# Nanobody contacts with an actinomycete DUF3263 protein

This site on a DUF3263 domain-containing protein from Actinomycetes posed a mixed chemical problem. Leucines and aromatic rings lay among aspartates and an exposed arginine, so a binder had to cover nonpolar surface while accommodating charges of both signs.

Target sequence: MTDRQILDLEALFWRTPGAKEDAIRGLGLDPVRYYQRLSQLLESETALSYNPVVVNRLRRIAGLDAVPRNVHLLDRLGVVPERP

Starting nanobody (VHH): QVQLVESGGGSVQAGGSLRLSCAASGNIDIKYLRGWFRQGPGKEREGVASIITPIDLTYYTDSVKGRFTISQDNAKNTIYLQMNSLKPEDTAMYFCAGDEQVSEGRLKASEYDYWGRGTQVTVSS

Computed backbone of the complex, before any changes:
Amino acid sequence: MTDRQILDLEALFWRTPGAKEDAIRGLGLDPVRYYQRLSQLLESETALSYNPVVVNRLRRIAGLDAVPRNVHLLDRLGVVPERP
Amino acid sequence: QVQLVESGGGSVQAGGSLRLSCAASGNIDIKYLRGWFRQGPGKEREGVASIITPIDLTYYTDSVKGRFTISQDNAKNTIYLQMNSLKPEDTAMYFCAGDEQVSEGRLKASEYDYWGRGTQVTVSS
Repeated sequence: MTDRQILDLEALFWRTPGAKEDAIRGLGLDPVRYYQRLSQLLESETALSYNPVVVNRLRRIAGLDAVPRNVHLLDRLGVVPERP
Repeated sequence: QVQLVESGGGSVQAGGSLRLSCAASGNIDIKYLRGWFRQGPGKEREGVASIITPIDLTYYTDSVKGRFTISQDNAKNTIYLQMNSLKPEDTAMYFCAGDEQVSEGRLKASEYDYWGRGTQVTVSS
């Protein structure tokens, strides 16, 4: 699954969280890996260039624009953070 | 205002092929679900195939798997249904449908707000 597919999936309007998880699994992805990669993409200039609307929206939800990254912010994306 | 227009219906002999097209016009959101449904004589409308267009994720009802293929041309806002190895039981009015939201019921007619007028497909023995 490419980074573009993850960003394109995030650009959709999902009627329920279950519909989104079904689609993630339908693409052959594990939801944990999906959100781990999404977290990395939110810091990527390439991802921002590809879809700035989605990336900027998700950065605001995660607090990446104005607040240092921490465990609580990553939980808002549904990602279990791996800390150094 | 969204309009969906089907084309490509017609009559064929069993074992034949047809390709349906559904062009979408109007202010269509980039976030949507597109699908094909059919209704045979005296039957309820049933889902045939659907696609989540931005991620190219497809779904099929069991009776058409391996014979039908849904595809898209995003530049033309058009989806297609390639129907191969047609059987008399495939005879139906075929409708294209769309929705701005993606739900769990991707082959359920109740999950689609936008509908075309339909195109007839008739398969003779």

Residues are numbered sequentially along each chain, not by an antibody scheme. All structures, and the effect of every sequence change, were computed rather than measured.

Initially, the binder's CDR2 lay against target Leu12, Trp14 and a helical patch of Asp8, Leu9, Ala23, Gly26 and Leu27. CDR3 ran along the target's Phe13–Arg15 loop toward Gly18, Ala19 and Asp22. Each candidate was built from and compared with the parent sequence, the best design up to that point.

## CDR3 along the target loop

The first candidate combined p.Val102Lys and p.Glu111Leu. Binder Val102 had formed backbone hydrogen bonds with target Phe13 and Arg15 and packed against Trp14, while Glu111 made a salt bridge to Arg15. The pair underperformed in silico and was dropped. No reliable pose emerged, plausibly because a positive charge arrived near the arginine just as an acidic partner left.

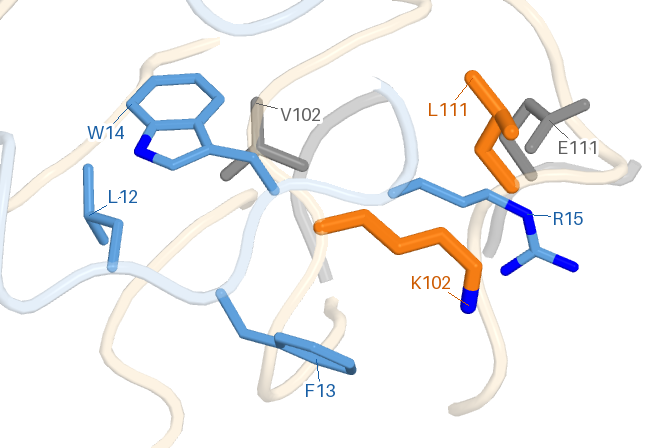
p.Val102Lys and p.Glu111Leu overlaid on the parent's pose near target Leu12–Arg15, with old side chains gray, new ones orange and target residues blue. Throughout, dashed lines are the polar contacts of just the one model drawn; the text counts only contacts that most of the models share.

With p.Gln101Ile and p.Arg106Tyr, the binder replaced a glutamine resting on target Phe13 and an arginine grazing Asp22. Predicted binding was reduced. Ile101 touched Phe13 and Arg15, but Tyr106 only brushed Ala19, Asp22 and Ala23. Losing a positive charge near the aspartate may have outweighed the added packing.

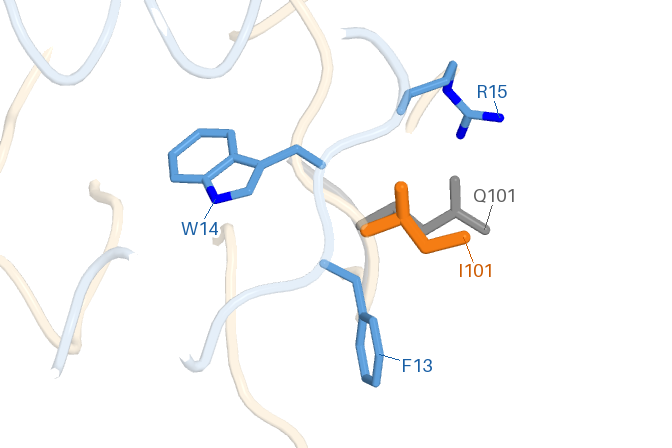
p.Gln101Ile beside target Phe13, Trp14 and Arg15.

Next came p.Lys31Phe and p.Glu104Arg. Binder Lys31, in CDR1, had no lasting contact; Glu104 lay against target Gly18 and Ala19, near the like-charged Asp22. This candidate scored below the parent sequence. Arg104 gained a salt bridge to Asp22 and a hydrogen bond to the Gly18 backbone, while Phe31 stayed unengaged. These seemingly favorable contacts did not explain the result.

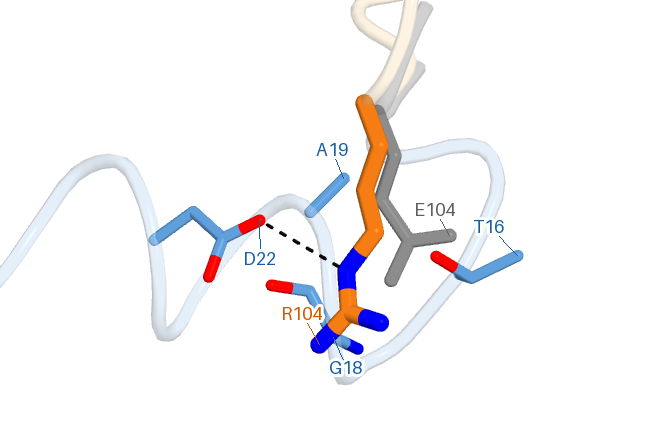
p.Glu104Arg with target Thr16, Gly18, Ala19 and Asp22.

The substitutions p.Ser103Thr and p.Arg106Gly altered a serine lying against target Arg15 and the arginine near Asp22. Their predicted effect was negative. Thr103 kept its contact, but Gly106 made none, and binder Glu104 came away from target Gly18 and Ala19. A more flexible glycine may have loosened this stretch of CDR3.

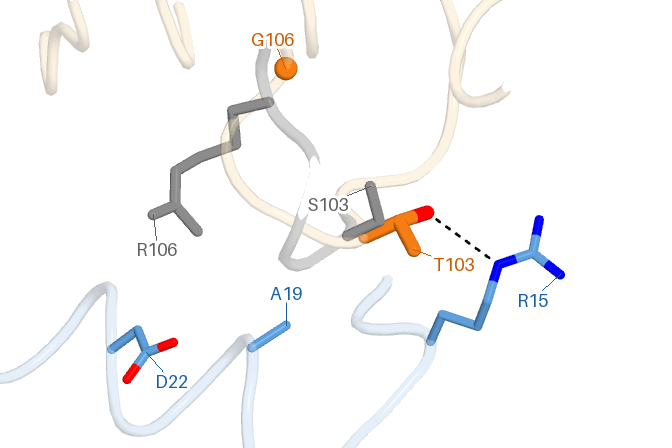
p.Ser103Thr and p.Arg106Gly near target Arg15, Ala19 and Asp22.

## CDR2 on the helical patch

Binder Ile55 nestled among target Asp8, Leu9, Leu12 and Leu27. One candidate paired p.Ile55Thr with p.Lys31Val, at the noncontacting CDR1 position. It scored far below the parent sequence and could not be placed confidently. A smaller, polar threonine probably covered the leucines poorly.

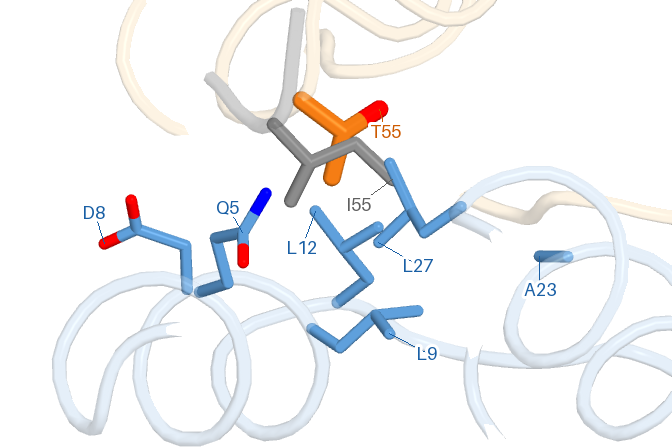
p.Ile55Thr among target Asp8, Leu9, Leu12 and Leu27.

The same isoleucine changed in p.Ile55Tyr, accompanied by p.Glu104Arg beside target Gly18 and Ala19. Predicted binding was greatly reduced, again without a dependable pose. The tyrosine ring may have been too bulky for the patch, although Arg104 had also appeared in an earlier unfavorable pair.

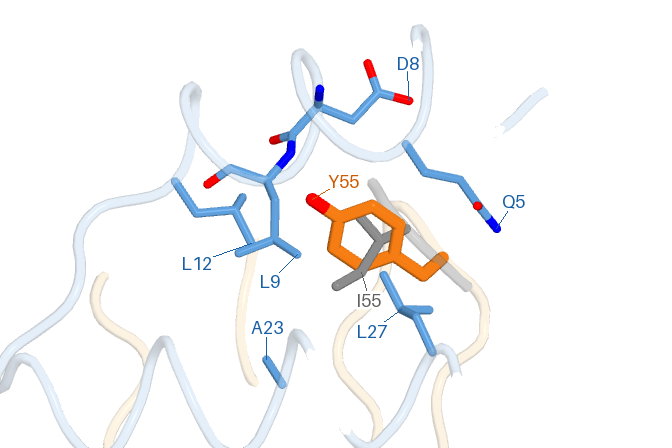
p.Ile55Tyr facing target Asp8, Leu9, Leu12 and Leu27.

## Around target Arg15

In p.Gln101Glu with p.Ala109Glu, acids replaced the binder glutamine on target Phe13 and an alanine with no steady contact. Predicted binding was essentially unchanged, so the parent sequence stayed. Glu101 exchanged Phe13 packing for a salt bridge to Arg15, and Glu109 remained unengaged. Another acid may have offered little to an arginine already paired with Glu111.

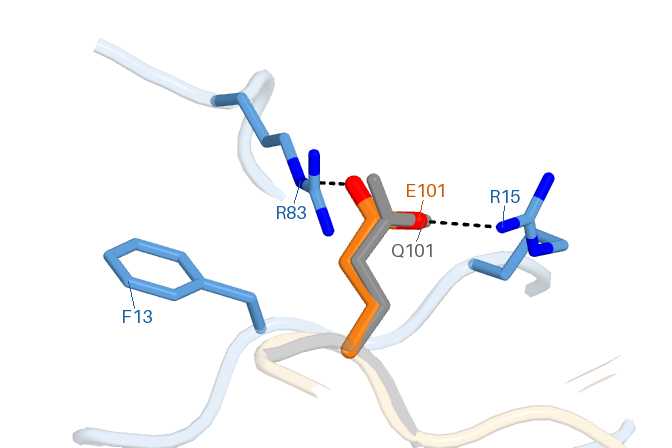
p.Gln101Glu with target Phe13, Arg15 and Arg83.

Another candidate changed that Phe13-facing glutamine through p.Gln101Thr and added p.Asp113Ala, at a position off the interface. It outperformed the parent sequence in silico, and both substitutions were carried forward. Thr101 packed against target Phe13 and Arg15 and hydrogen-bonded to the latter, while binder Arg106 gained a salt bridge to Asp22. Those polar contacts may have helped, but a contribution from Ala113 could not be excluded.

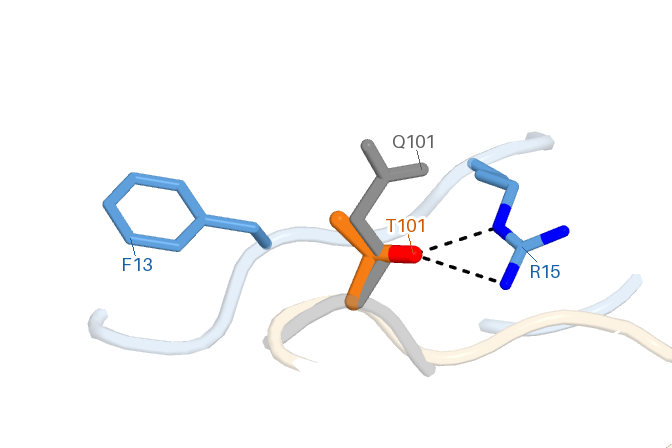
p.Gln101Thr against target Phe13 and Arg15.

Binder Tyr32, which leaned on target Leu12 and Phe13, and Ser103, which lay on Arg15, were replaced in p.Tyr32Phe and p.Ser103Arg. The predicted effect was strongly negative, and no convincing complex formed. Placing one arginine against another seemed the likelier cause, though the lost tyrosine hydroxyl was not tested alone.

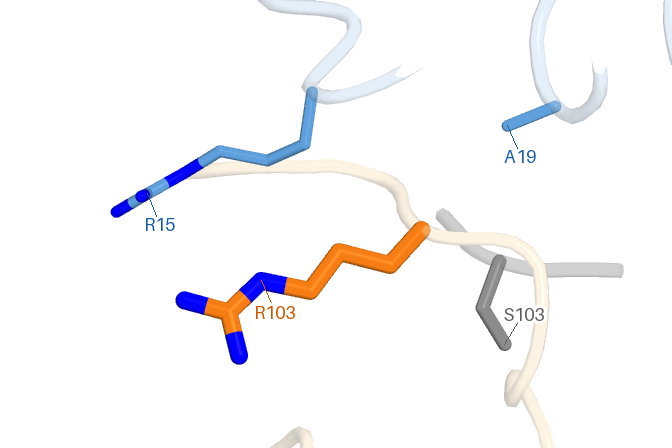
p.Ser103Arg near target Arg15 and Ala19.

Binder Asp99 and Glu111 both formed salt bridges to target Arg15, and p.Asp99Gln with p.Glu111Trp neutralized both. The candidate underperformed in silico. Gln99 lost contact and Trp111 merely packed against the arginine. New hydrogen bonds from binder Glu104 to target Thr16 and Ala19 apparently could not make up for the missing charge pairs.

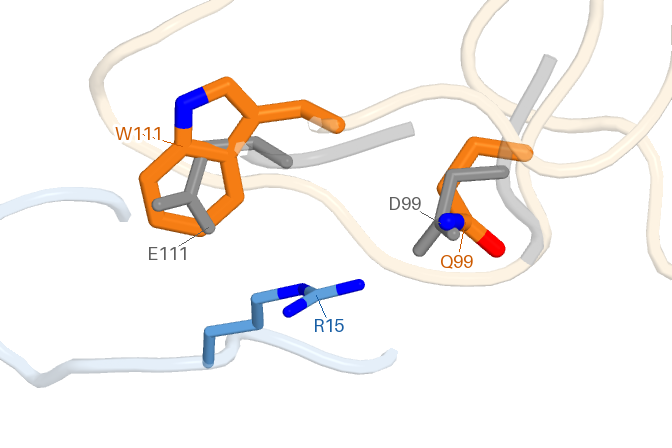
p.Glu111Trp and p.Asp99Gln around target Arg15.

The substitution p.Asp99Glu lengthened one of those Arg15 partners, while p.Ala109Pro changed a noncontacting CDR3 residue. Predicted binding was improved, and this became the parent sequence. Glu99 preserved the salt bridge, Pro109 stayed clear of the target, and binder Glu104 gained a hydrogen bond to target Thr16. Better reach from the glutamate or a loop stiffened by proline could each have been responsible.

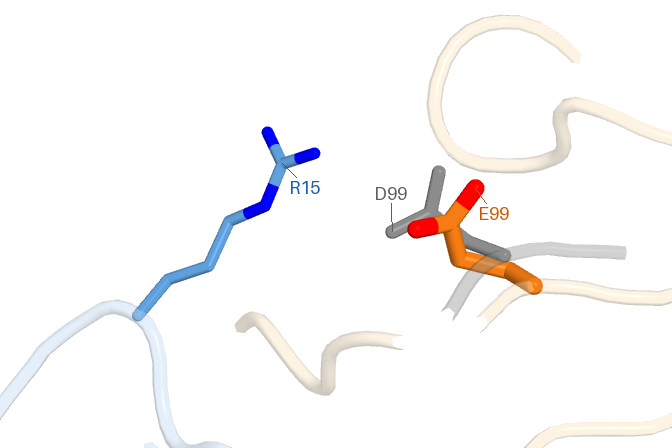
p.Asp99Glu beside target Arg15.

Then p.Ser103Ile and p.Arg106Lys replaced the serine on target Arg15 and the arginine, which now just skimmed Ala19 and Asp22. Together they were expected to hurt binding and were not kept. Both new residues made similar contacts to the old, but binder Thr101 left target Phe13, Ile52 left Leu12, and Val102 reached Leu12. The branched isoleucine may have nudged the loop, though the lysine's share was unknown.

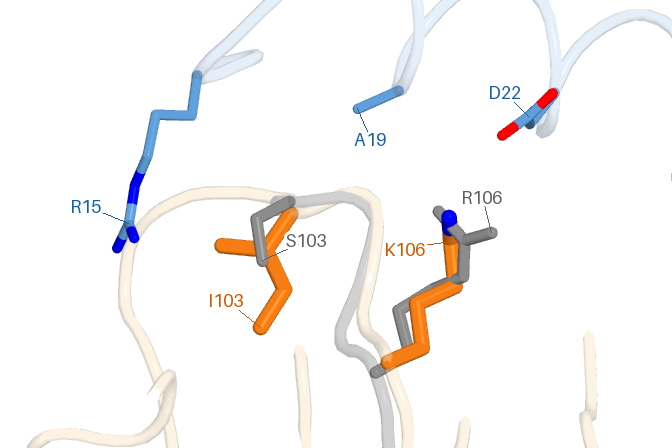
p.Arg106Lys and p.Ser103Ile with target Arg15, Ala19 and Asp22.

## The leucines, Trp14 and neighboring backbone

Two CDR2 side chains were shortened by p.Ile55Val and p.Leu57Val. Ile55 had spanned target Asp8, Leu9, Leu12 and Leu27, and Leu57 had covered Ala23, Gly26 and Leu27. The candidate scored far below the parent sequence. Val57 retained its neighbors, but Val55 no longer reached Leu12 or Leu27, suggesting that this patch required length as well as hydrophobicity.

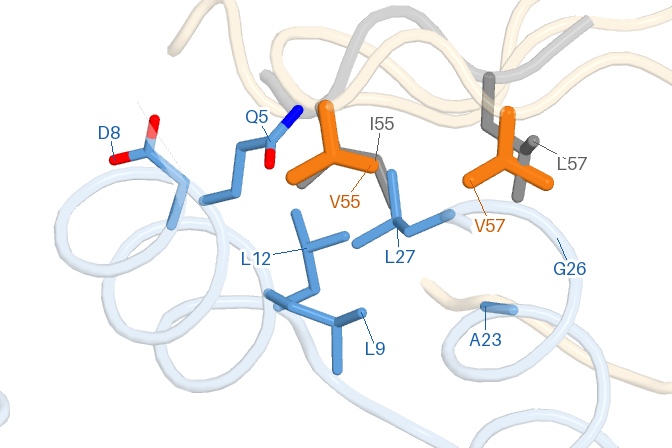
p.Ile55Val and p.Leu57Val over target Asp8, Leu9, Leu12, Ala23, Gly26 and Leu27.

Rings were introduced by p.Val102His and p.Glu111Tyr, in place of the valine paired with the target's loop backbone and a glutamate bridging to Arg15. Predicted binding fell sharply, and the pose shifted. His102 only packed on Phe13, while binder Ser103 took over the Phe13 backbone bond and Trp14 contact. Neither Tyr111 nor Glu99 held Arg15, so CDR3 appeared to have slipped out of register.

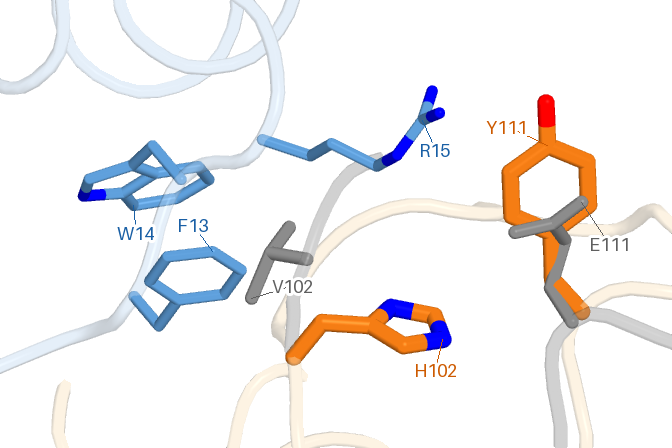
p.Val102His and p.Glu111Tyr near target Phe13, Trp14 and Arg15.

In CDR2, p.Pro54His and p.Leu57Val changed the proline on target Leu12 and the leucine over Ala23, Gly26 and Leu27. This pair underperformed by a wide margin in silico. His54 only grazed Asp8, and Val57 lost Ala23. Thinner nonpolar coverage, or loss of the proline's backbone constraint, could account for the drop.

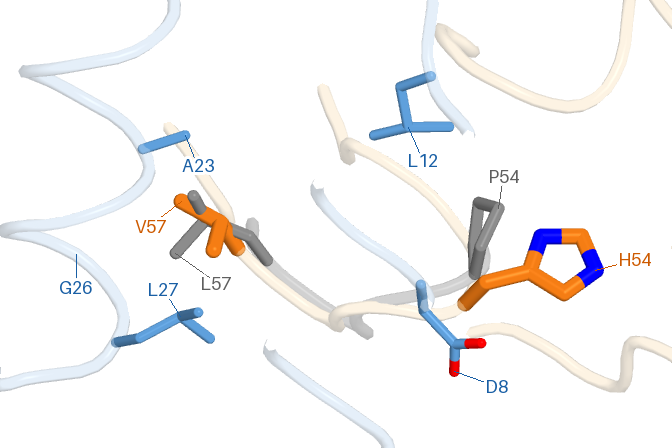
p.Leu57Val and p.Pro54His with target Asp8, Leu12, Ala23, Gly26 and Leu27.

A further candidate joined p.Ile55Glu, in the target's leucine patch, with p.Val102Ile, at the backbone pairing beside Trp14. The predicted effect was strongly negative. Ile102 kept the backbone bonds and Trp14 packing and added Leu12. Glu55 hydrogen-bonded to the Leu9 backbone but sat near the like-charged Asp8, and binder Ile52 and Pro54 lost their nonpolar partners. The acid was therefore the more likely culprit.

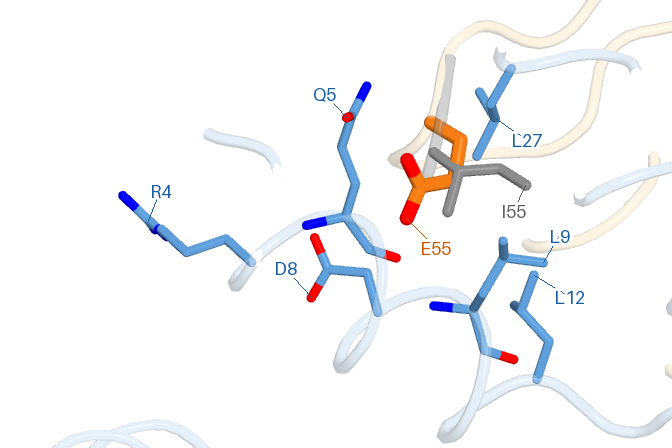
p.Ile55Glu among target Gln5, Asp8, Leu9, Leu12 and Leu27.

Both CDR2 isoleucines changed in p.Ile52Glu and p.Ile55Pro; Ile52 had rested on target Leu12 and Trp14, and Ile55 on the adjoining patch. The combination was expected to hurt binding severely, and its placement was uncertain. A charge facing nonpolar surface and a short, backbone-restricting proline were both plausible causes.

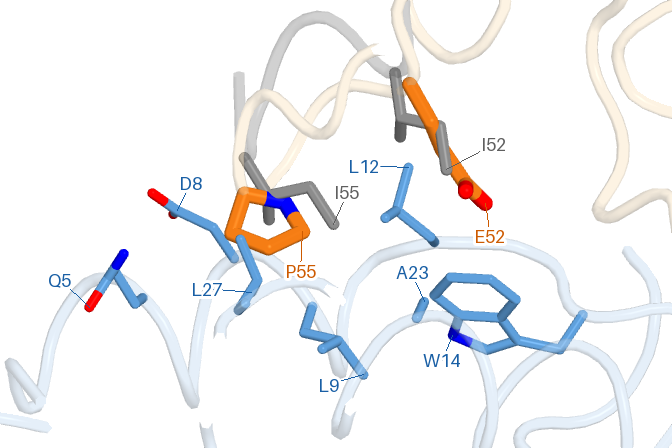
p.Ile55Pro and p.Ile52Glu overlaid on the parent's pose near target Leu9, Leu12, Trp14 and Leu27.

## CDR1 and CDR3 beside Leu12 and Phe13

The substitution p.Tyr32Gly removed a ring lying on target Leu12, and p.Thr101Gln restored glutamine where threonine had touched Phe13 and hydrogen-bonded to Arg15. This candidate scored above the parent sequence, and both substitutions were kept. Gly32 scarcely reached Leu12, Gln101 made a backbone hydrogen bond to Arg15, and binder Ile52 and Pro54 lost their Leu12 packing. The contacts did not readily explain the gain, though removing the ring may have given the loops room to settle.

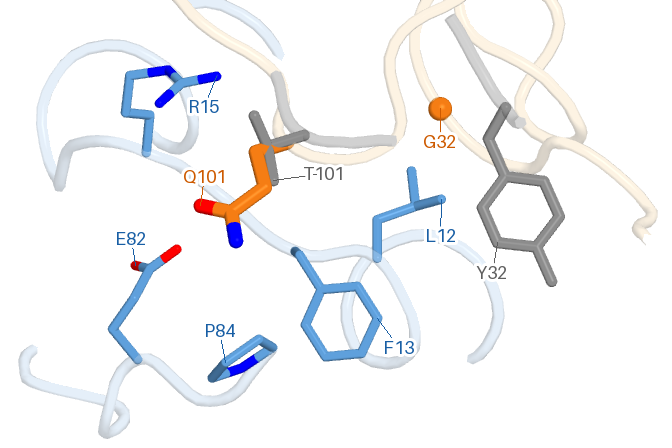
p.Thr101Gln and p.Tyr32Gly near target Leu12, Phe13, Arg15, Glu82 and Pro84.

## What the target wants

That last candidate was the overall best, differing from the start by p.Tyr32Gly, p.Asp99Glu, p.Ala109Pro and p.Asp113Ala. It scored far above the starting design, with a moderately confident predicted interface.

Final sequence: QVQLVESGGGSVQAGGSLRLSCAASGNIDIKGLRGWFRQGPGKEREGVASIITPIDLTYYTDSVKGRFTISQDNAKNTIYLQMNSLKPEDTAMYFCAGEEQVSEGRLKPSEYAYWGRGTQVTVSS

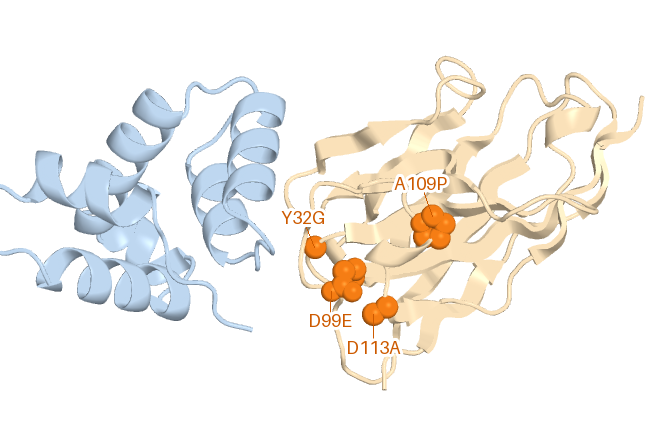
The final complex, with the target pale blue, the binder pale orange and side chains that differ from the start as orange spheres.

Because substitutions came in pairs, the preferences at single positions remained inferences. In CDR2, the predictions favored full-length aliphatic side chains: Ile55 among target Leu9, Leu12 and Leu27, Leu57 over Ala23 and Gly26, and Ile52 on Trp14, with Pro54 retained alongside. Every candidate that replaced Ile55 fared far worse, whether the new residue was smaller, polar, aromatic or acidic.

In CDR3, they favored a compact nonpolar Val102 that covered target Trp14 while pairing with the Phe13 and Arg15 backbone. The Arg15 side chain was best served by acids at binder positions 99 and 111, with a small serine at 103. Binder Glu104 and Arg106, which finally hydrogen-bonded to target Thr16 or Ala19, were best retained. Position 101 accepted several polar residues, and position 32 needed no ring.

The predictions argued against shortening or charging the CDR2 contact residues, removing the acids around target Arg15, and putting bulky or positive side chains at binder positions 102 and 103.